# Mutating a minibinder against molybdenum cofactor guanylyltransferase

A histidine, able both to hydrogen-bond and to offer a flat ring for packing, projects from a helix at this site on *Pseudoalteromonas* molybdenum cofactor guanylyltransferase. Nearby lie a proline, a valine and a lysine-bearing loop.

Target sequence: MAVTGLVLAGGKSSRMKANKADLLFGEQTLQQRSVDLLRSAGLSEVLISRNENHENTDYLVDIYPNKGPLGGIYSALKQTPNDLFVVAIDMPLLNRDLVIRLLNFYDQQKVFNKKMYVAHFSHSPLPIYIENNPVTQGYLHATLTTNDSNCSIKQFIKSCQGASLEHPQVNAFSNINTPVQYNELCKAHSIK

Starting 64-residue binder: QLSPLEIVRATFRAAREEGFSLEQVIEAFLIFTDDDGDAYYYDDDDNLYRVTFDGNDFTFTRVN

The predicted pose of the binder on its target:
């Protein structure tokens, strides 16, 4: 079964002075690092959700703009018939083994729970596997077009019977939301 | 805000508006039919509902 990768590269944090997607971690931008991660796990098609209005950009443009990460996810579900594997750029320590573990977990869980449409690790709503079907598309369409709706990934997971995988490698999910976190992770990565 | 069933109902309607056929939506929501063709849905708490379709809309009626 083909799975399309999605890199959520949108949203400039007010706590970061520059576009987070373009920050370097080692010799790659956070965006390129995420694309390469998904490709290394065998996902040949990788979409990038990033709200830049430039001519001839390869970025996925949100059908419903300014709705956070669910807007990018919905636009990806409309762009490809495939299921999605979604990562955010702010977890640069995510590795290929974790991507493969979550893919395998989804396959295993789906045998026993046909109502489960998403899978993620217990520490975080992302990364996430998402089935591309009438339930996930319908939920996101309804949520993104309704005023005052709850547009959180956590509510999306709950509404789609999300299965969670427990994994002891908590530091692989360390994220970058502030310059202090970025500097700390860059220092730790350069030593290793 | 919306109850769990209201969310299911809104999701179902939105899927129909997206252009999925009734058959595709029934299959994805795990709605099942008996020998008489009546449609049913189990919620997350195993409560059983009869489902009645009307165009792109539908209703739930508690059975158990």
């Amino acid at each position: 079964m083909a799975v399309t990768g999605l890199v959520l590269a949108g949203g400039k944090s007010s706590r970061m002075k520059a576009n987070k997607a373009d920050l370097l971690f080692g010799e790659q931008t956070l965006q390129q690092r995420s694309v390469d991660l998904l490709r290394s796990a065998g996902l040949s098609e990788v979409l990038i959700s990033r709200n830049e209005n430039h001519e001839n950009t390869d970025y996925l443009v949100d059908i419903y703009p300014n709705k956070g990460p669910l807007g990018g996810i919905y636009s990806a579900l409309k762009q490809t018939p495939n299921d999605l594997f979604v990562v955010a750029i702010d977890m640069p320590l995510l590795n290929r083994d974790l991507v493969i573990r979550l893919l395998n977990f989804y396959d295993q869980q789906k045998v026993f729970n046909k109502k489960m449409y998403v899978a993620h690790f217990s520490h975080s709503p992302l990364p996430i596997y998402i089935e591309n079907n009438p339930v996930t598309q319908g939920y996101l369409h309804a949520t993104l077009t309704t005023n005052d709706s709850n547009c959180s990934i956590k509510q999306f997971i709950k509404s789609c019977q999300g299965a969670s995988l427990e994994h002891p490698q908590v530091n692989a999910f360390s994220n970058i939301n502030t310059p202090v976190q970025y500097n700390e992770l860059c220092k730790a990565h350069s030593i290793k | 805000q919306l109850s769990p069933l209201e969310i299911v109902r809104a999701t179902f309607r939105a899927a129909r508006e997206e252009g999925f056929s009734l058959e595709q939506v029934i299959e994805a929501f795990l709605i099942f039919t008996d020998d008489d063709g009546d449609a049913y849905y189990y919620d997350d708490d195993d409560n059983l509902y009869r489902v009645t379709f009307d165009g792109n809309d539908f209703t739930f009626t508690r059975v158990n």

All structures and binding changes here are computed predictions, not experimental observations. Each trial mutates the parent, meaning the best design so far, and is compared with it.

## Ala28Gln and Phe29Tyr

What do more polar side chains do in the binder's second helix?

The variant is predicted to bind far more weakly. In the parent, Ala28 touches target Pro134 and makes a backbone hydrogen bond to target Tyr117, while Phe29 covers target Val135. The variant cannot be placed reliably, so crowding of this nonpolar patch is only a possible cause.

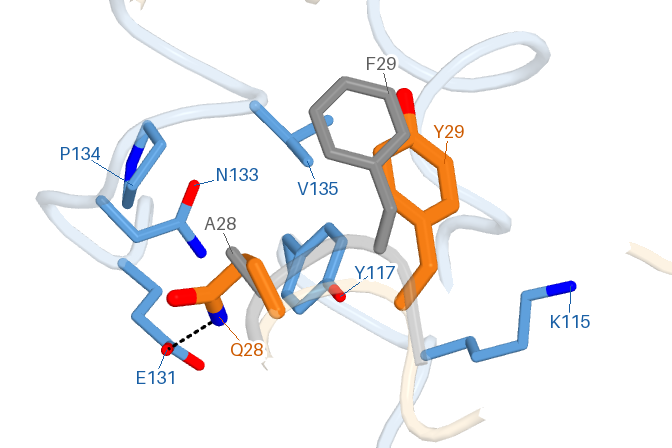
Ala28Gln and Phe29Tyr near target Tyr117, Pro134 and Val135, with old side chains gray, new ones orange and target residues blue. Here and below, any dashes link polar atoms that lie close in one sampled model; the text goes by what most predictions agree on, which may be fewer bonds.

## Thr11Met

How does a longer side chain fare in the first helix?

Predicted binding is weaker. Methionine meets the same target residues as threonine: Val135, Gly138 and Tyr139. Binder Val25 gains target Pro134, but binder Ile7 and Ala14 lose target Tyr139 and Ala142, respectively, suggesting that the helix shifts.

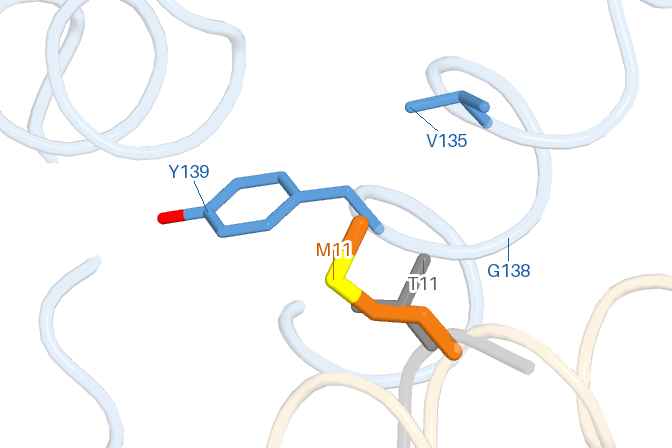
Thr11Met beside target Val135, Gly138 and Tyr139.

## Ala14Ser

What does a hydroxyl add one turn along?

Predicted binding hardly changes, and the parent stays. Serine keeps alanine's packing against target Gly138, His141 and Ala142 and adds hydrogen bonds to them. These may only repay the cost of stripping water from the hydroxyl.

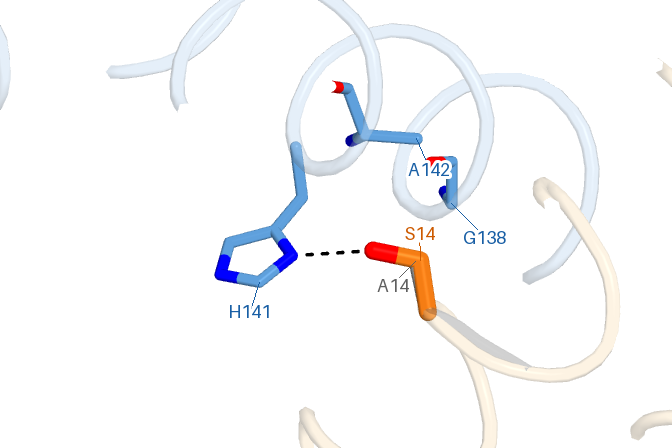
Ala14Ser beside target Gly138, His141 and Ala142.

## Gln24Phe, Ala28Asn and Phe29Glu

What follows from redistributing polar and nonpolar groups along the second helix?

This design is expected to bind far more weakly. Binder Gln24 only grazes target Pro134, whereas Ala28 and Phe29 cover the nonpolar patch. An amide and a charge probably suit that surface poorly, but no dependable complex emerges to show it.

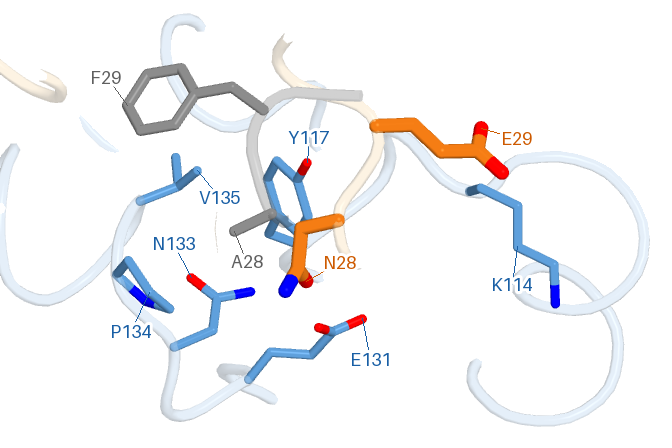
Ala28Asn and Phe29Glu laid onto the parent's pose, near target Tyr117, Pro134 and Val135.

## Ala14Leu, Glu18Tyr and Gln24Ala

What if the first helix gains bulk while the second loses some?

Far weaker binding is predicted, with no trustworthy placement. The parent's Ala14 sits against the target helix, and its Glu18 hydrogen-bonds to target Tyr74 and His141 and forms a salt bridge with target Lys78. Crowding and lost charge could both contribute.

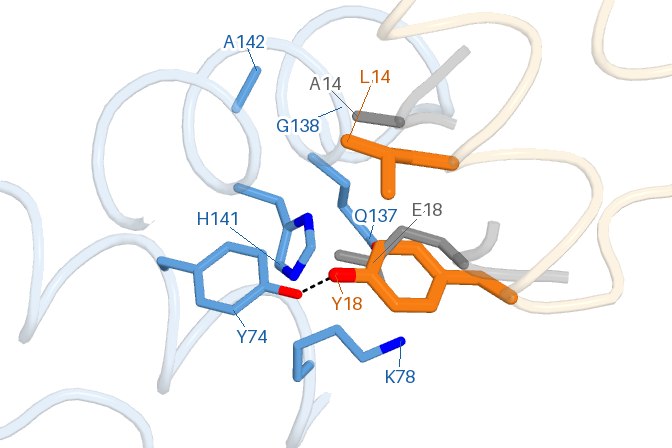
Glu18Tyr and Ala14Leu near target Tyr74, Lys78, Gly138 and His141.

## Glu18Trp

How does tryptophan alone compare with that glutamate?

It is predicted to bind far more weakly, and its position on the target is uncertain. The large neutral ring cannot form the salt bridge to target Lys78 and probably disrupts the surrounding hydrogen bonds.

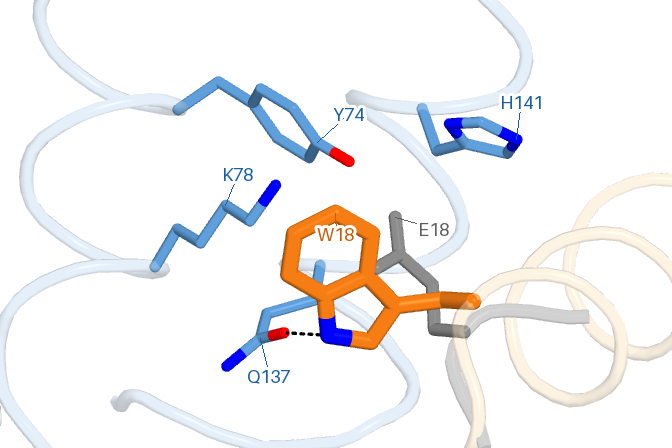
Glu18Trp near target Tyr74, Lys78 and His141.

## Asp44Asn

Does removing a charge from a binder loop matter?

The variant is predicted to bind more tightly and becomes the parent. Asparagine keeps the hydrogen bond to target Gln161 and now also rests against it, perhaps because a neutral amide is easier to bury.

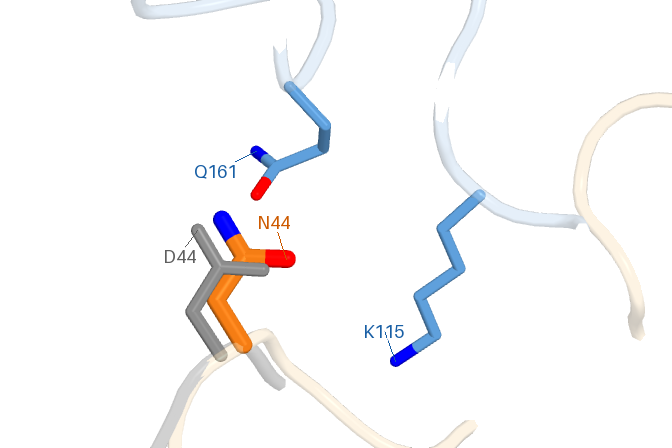
Asp44Asn beside target Lys115 and Gln161.

## Thr11Met and Ala14Gly

What happens when one first-helix residue grows and another shrinks?

Tighter binding is predicted, and both mutations carry forward. Met11 retains target Val135 and Tyr139 but not Gly138, while Gly14 only brushes the target. Binder Ile7 loses target Tyr139, but binder Glu17 gains packing and a hydrogen bond with target His141, and binder Phe20 reaches target Asn133. Since Thr11Met alone fares worse in the starting design, glycine may let the helix settle differently.

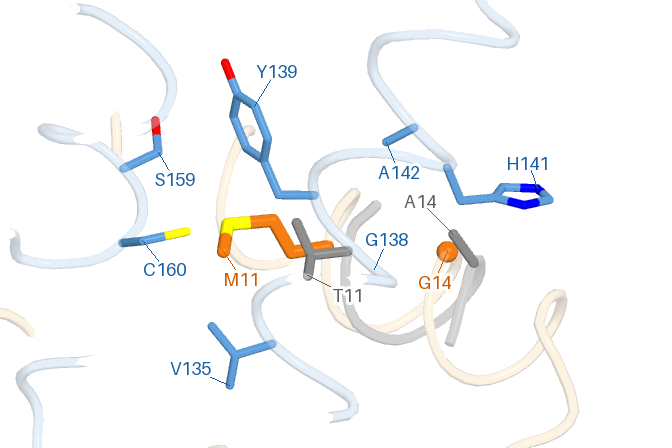
Thr11Met and Ala14Gly near target Val135, Gly138, Tyr139 and His141.

## Ile7Thr and Leu30Gln

How do polar replacements fare in the first helix and a loop?

Modelled binding stays about level, so neither is kept. Binder position 7 skims target Ser159 either way, and Gln30 lies against target Lys114 and Lys115 as leucine does.

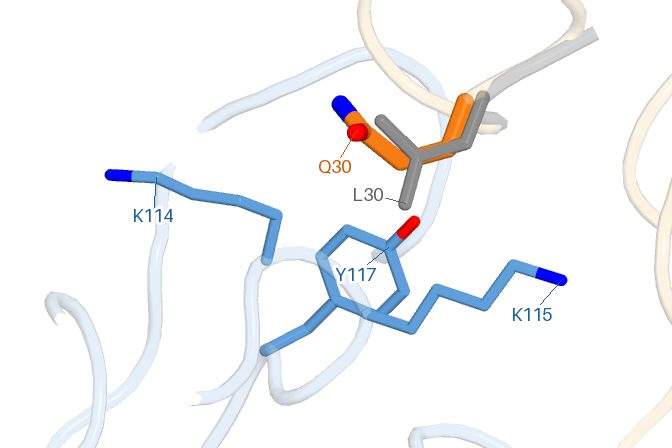
Leu30Gln beside target Lys114, Lys115 and Tyr117.

## Met11Ala, Glu18Asp and Val25Ser

What comes of trimming side chains on both helices?

The trimmed design is predicted to bind more weakly. Ala11 loses target Val135 and Asp18 loses target Gln137, although binder Ile7 regains target Tyr139. Ser25, like valine, scarcely reaches target Pro134. Lost packing is a plausible cause.

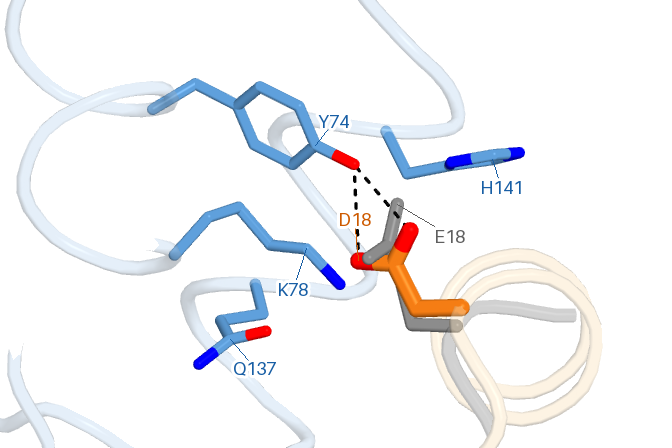
Glu18Asp near target Tyr74, Lys78, Gln137 and His141.

## Glu18Asp

What does the shorter acid do by itself?

It too weakens predicted binding. Aspartate keeps the salt bridge to target Lys78 and the hydrogen bond to target Tyr74, but no longer touches target Gln137. Both it and binder Glu17 lose their hydrogen bonds to target His141, so reach appears to matter alongside charge.

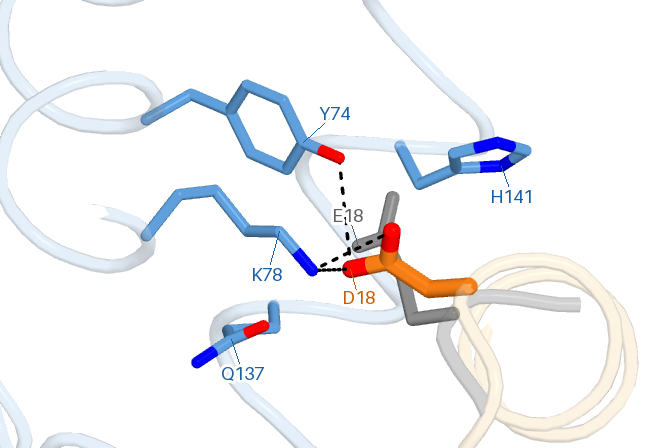
Glu18Asp alone, with target Tyr74, Lys78, Gln137 and His141.

## Ala10Arg

Does a long, positive side chain on the first helix make a difference?

Computed binding is essentially unchanged, and alanine stays. Both residues only graze target Gly138 and Ala142, with arginine also brushing target Thr146, as suits a position on the rim.

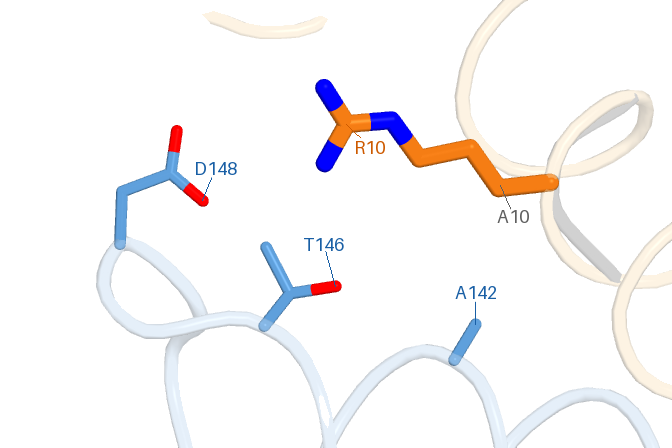
Ala10Arg near target Ala142, Thr146 and Asp148.

## Tyr49His

What about a smaller ring on the third strand?

The variant is predicted to bind about as tightly as the parent and is set aside. Neither ring makes lasting contact with the target.

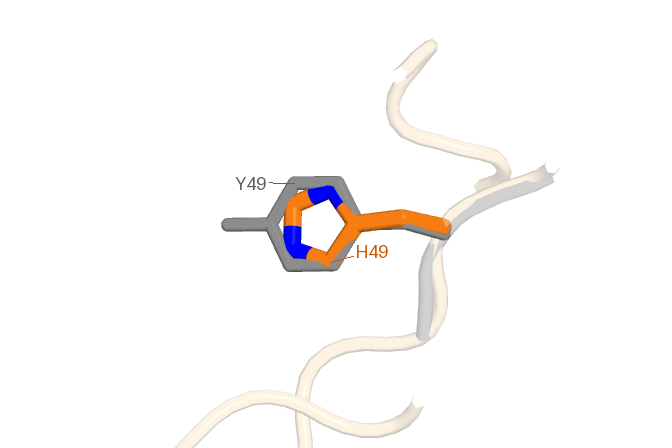
Tyr49His, with no target residue close enough to draw.

## Ala10Glu, Met11Ile and Leu30Gln

How do an acid and a branched residue on the first helix combine with the loop glutamine?

Predicted binding holds steady, leaving the parent in place. Ile11 keeps target Val135 and Tyr139 and adds Gly138, while binder Phe29 loses target Pro134. Glu10 remains peripheral, and Gln30 preserves contact with the target lysines.

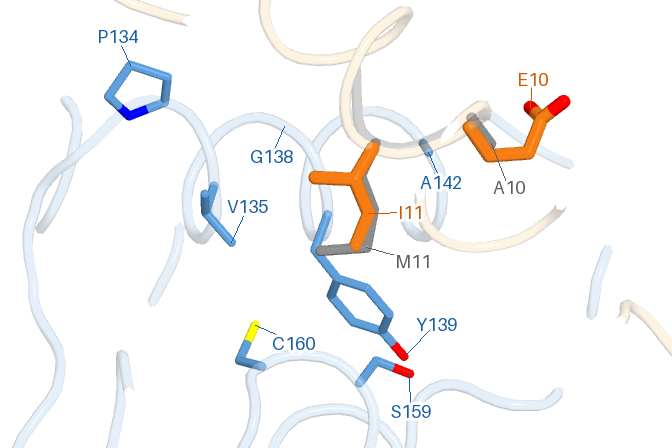
Met11Ile and Ala10Glu near target Val135, Gly138, Tyr139 and Ala142.

## Leu30Gln, Phe58Met and Phe60Leu

What if the loop glutamine comes with nonaromatic replacements on the fourth strand?

Together they are predicted to bind more tightly, and all are kept. Gln30 still lies against target Lys114 and Lys115, and binder positions 58 and 60 have no persistent target contact before or after. The contacts do not explain the gain, and no single mutation can be credited.

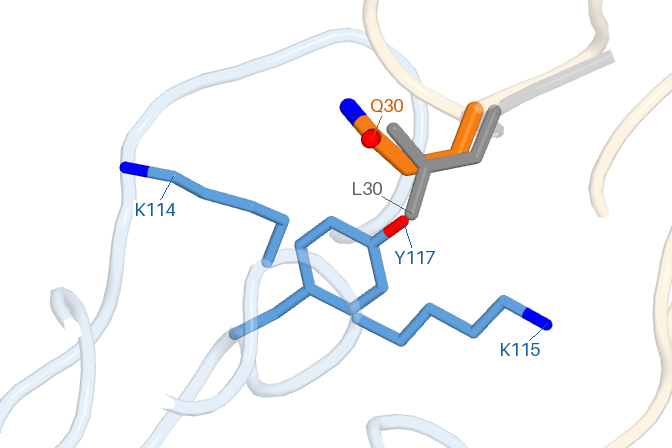
Leu30Gln with target Lys114, Lys115 and Tyr117.

## Met11Thr and Phe29Leu

What results from restoring threonine in the first helix and removing a ring from the second?

Little changes in predicted binding, so the parent stands. Thr11 keeps target Val135 and Tyr139, while Leu29 holds target Val135 but loses Pro134. New packing by binder Ile7 against target Tyr139 and Ser159, and by binder Glu18 against target Lys78, may compensate.

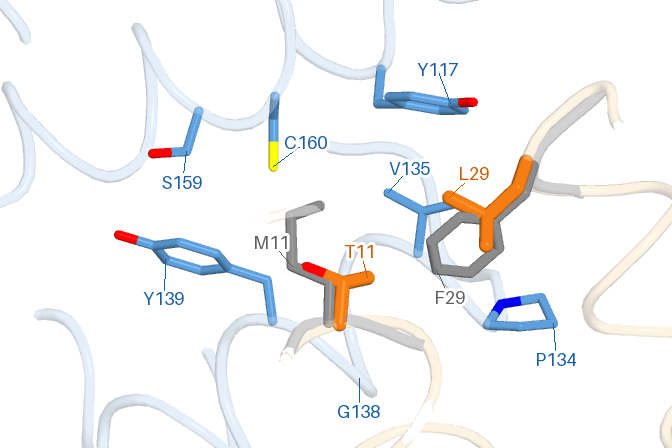
Met11Thr and Phe29Leu near target Pro134, Val135 and Tyr139.

## What this target wants

The best design carries Thr11Met, Ala14Gly, Leu30Gln, Asp44Asn, Phe58Met and Phe60Leu. It is predicted to bind far more tightly than the start, with a confidently modelled interface.

Final sequence: QLSPLEIVRAMFRGAREEGFSLEQVIEAFQIFTDDDGDAYYYDNDDNLYRVTFDGNDMTLTRVN

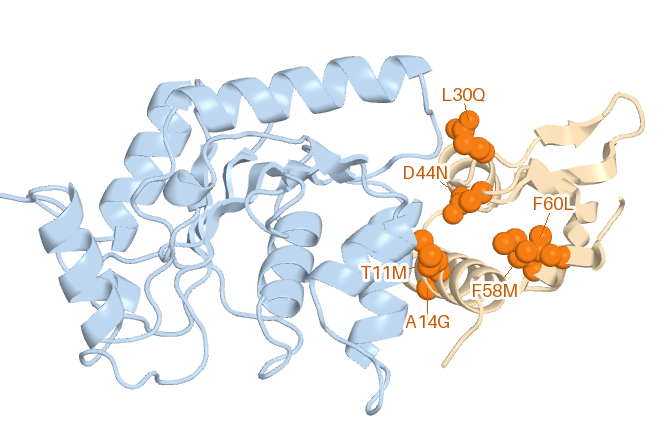
The final complex, with the target pale blue, the binder pale orange and side chains that differ from the start as orange spheres.

The predictions favor glutamate at binder position 18, where it reaches target Tyr74, Lys78 and His141, supported by binder Glu17. Over target Pro134 and Val135, they favor keeping a small Ala28 and a nonpolar residue at 29, with binder Ala15 and Phe20 completing the cover. Binder Met11 is favored when paired with Gly14, although isoleucine and threonine fare similarly in the combinations tried with that glycine. Neutral asparagine is preferred at binder position 44, while leucine or glutamine at 30 can lie along the target's lysine loop, which binder Tyr42 and Asp43 hold through backbone hydrogen bonds.

The predictions disfavor a shorter acid or an aromatic ring at binder position 18, and larger or more polar replacements at 28 and 29 together. Bulk at 14 is also suspect, though it is tried only alongside other mutations.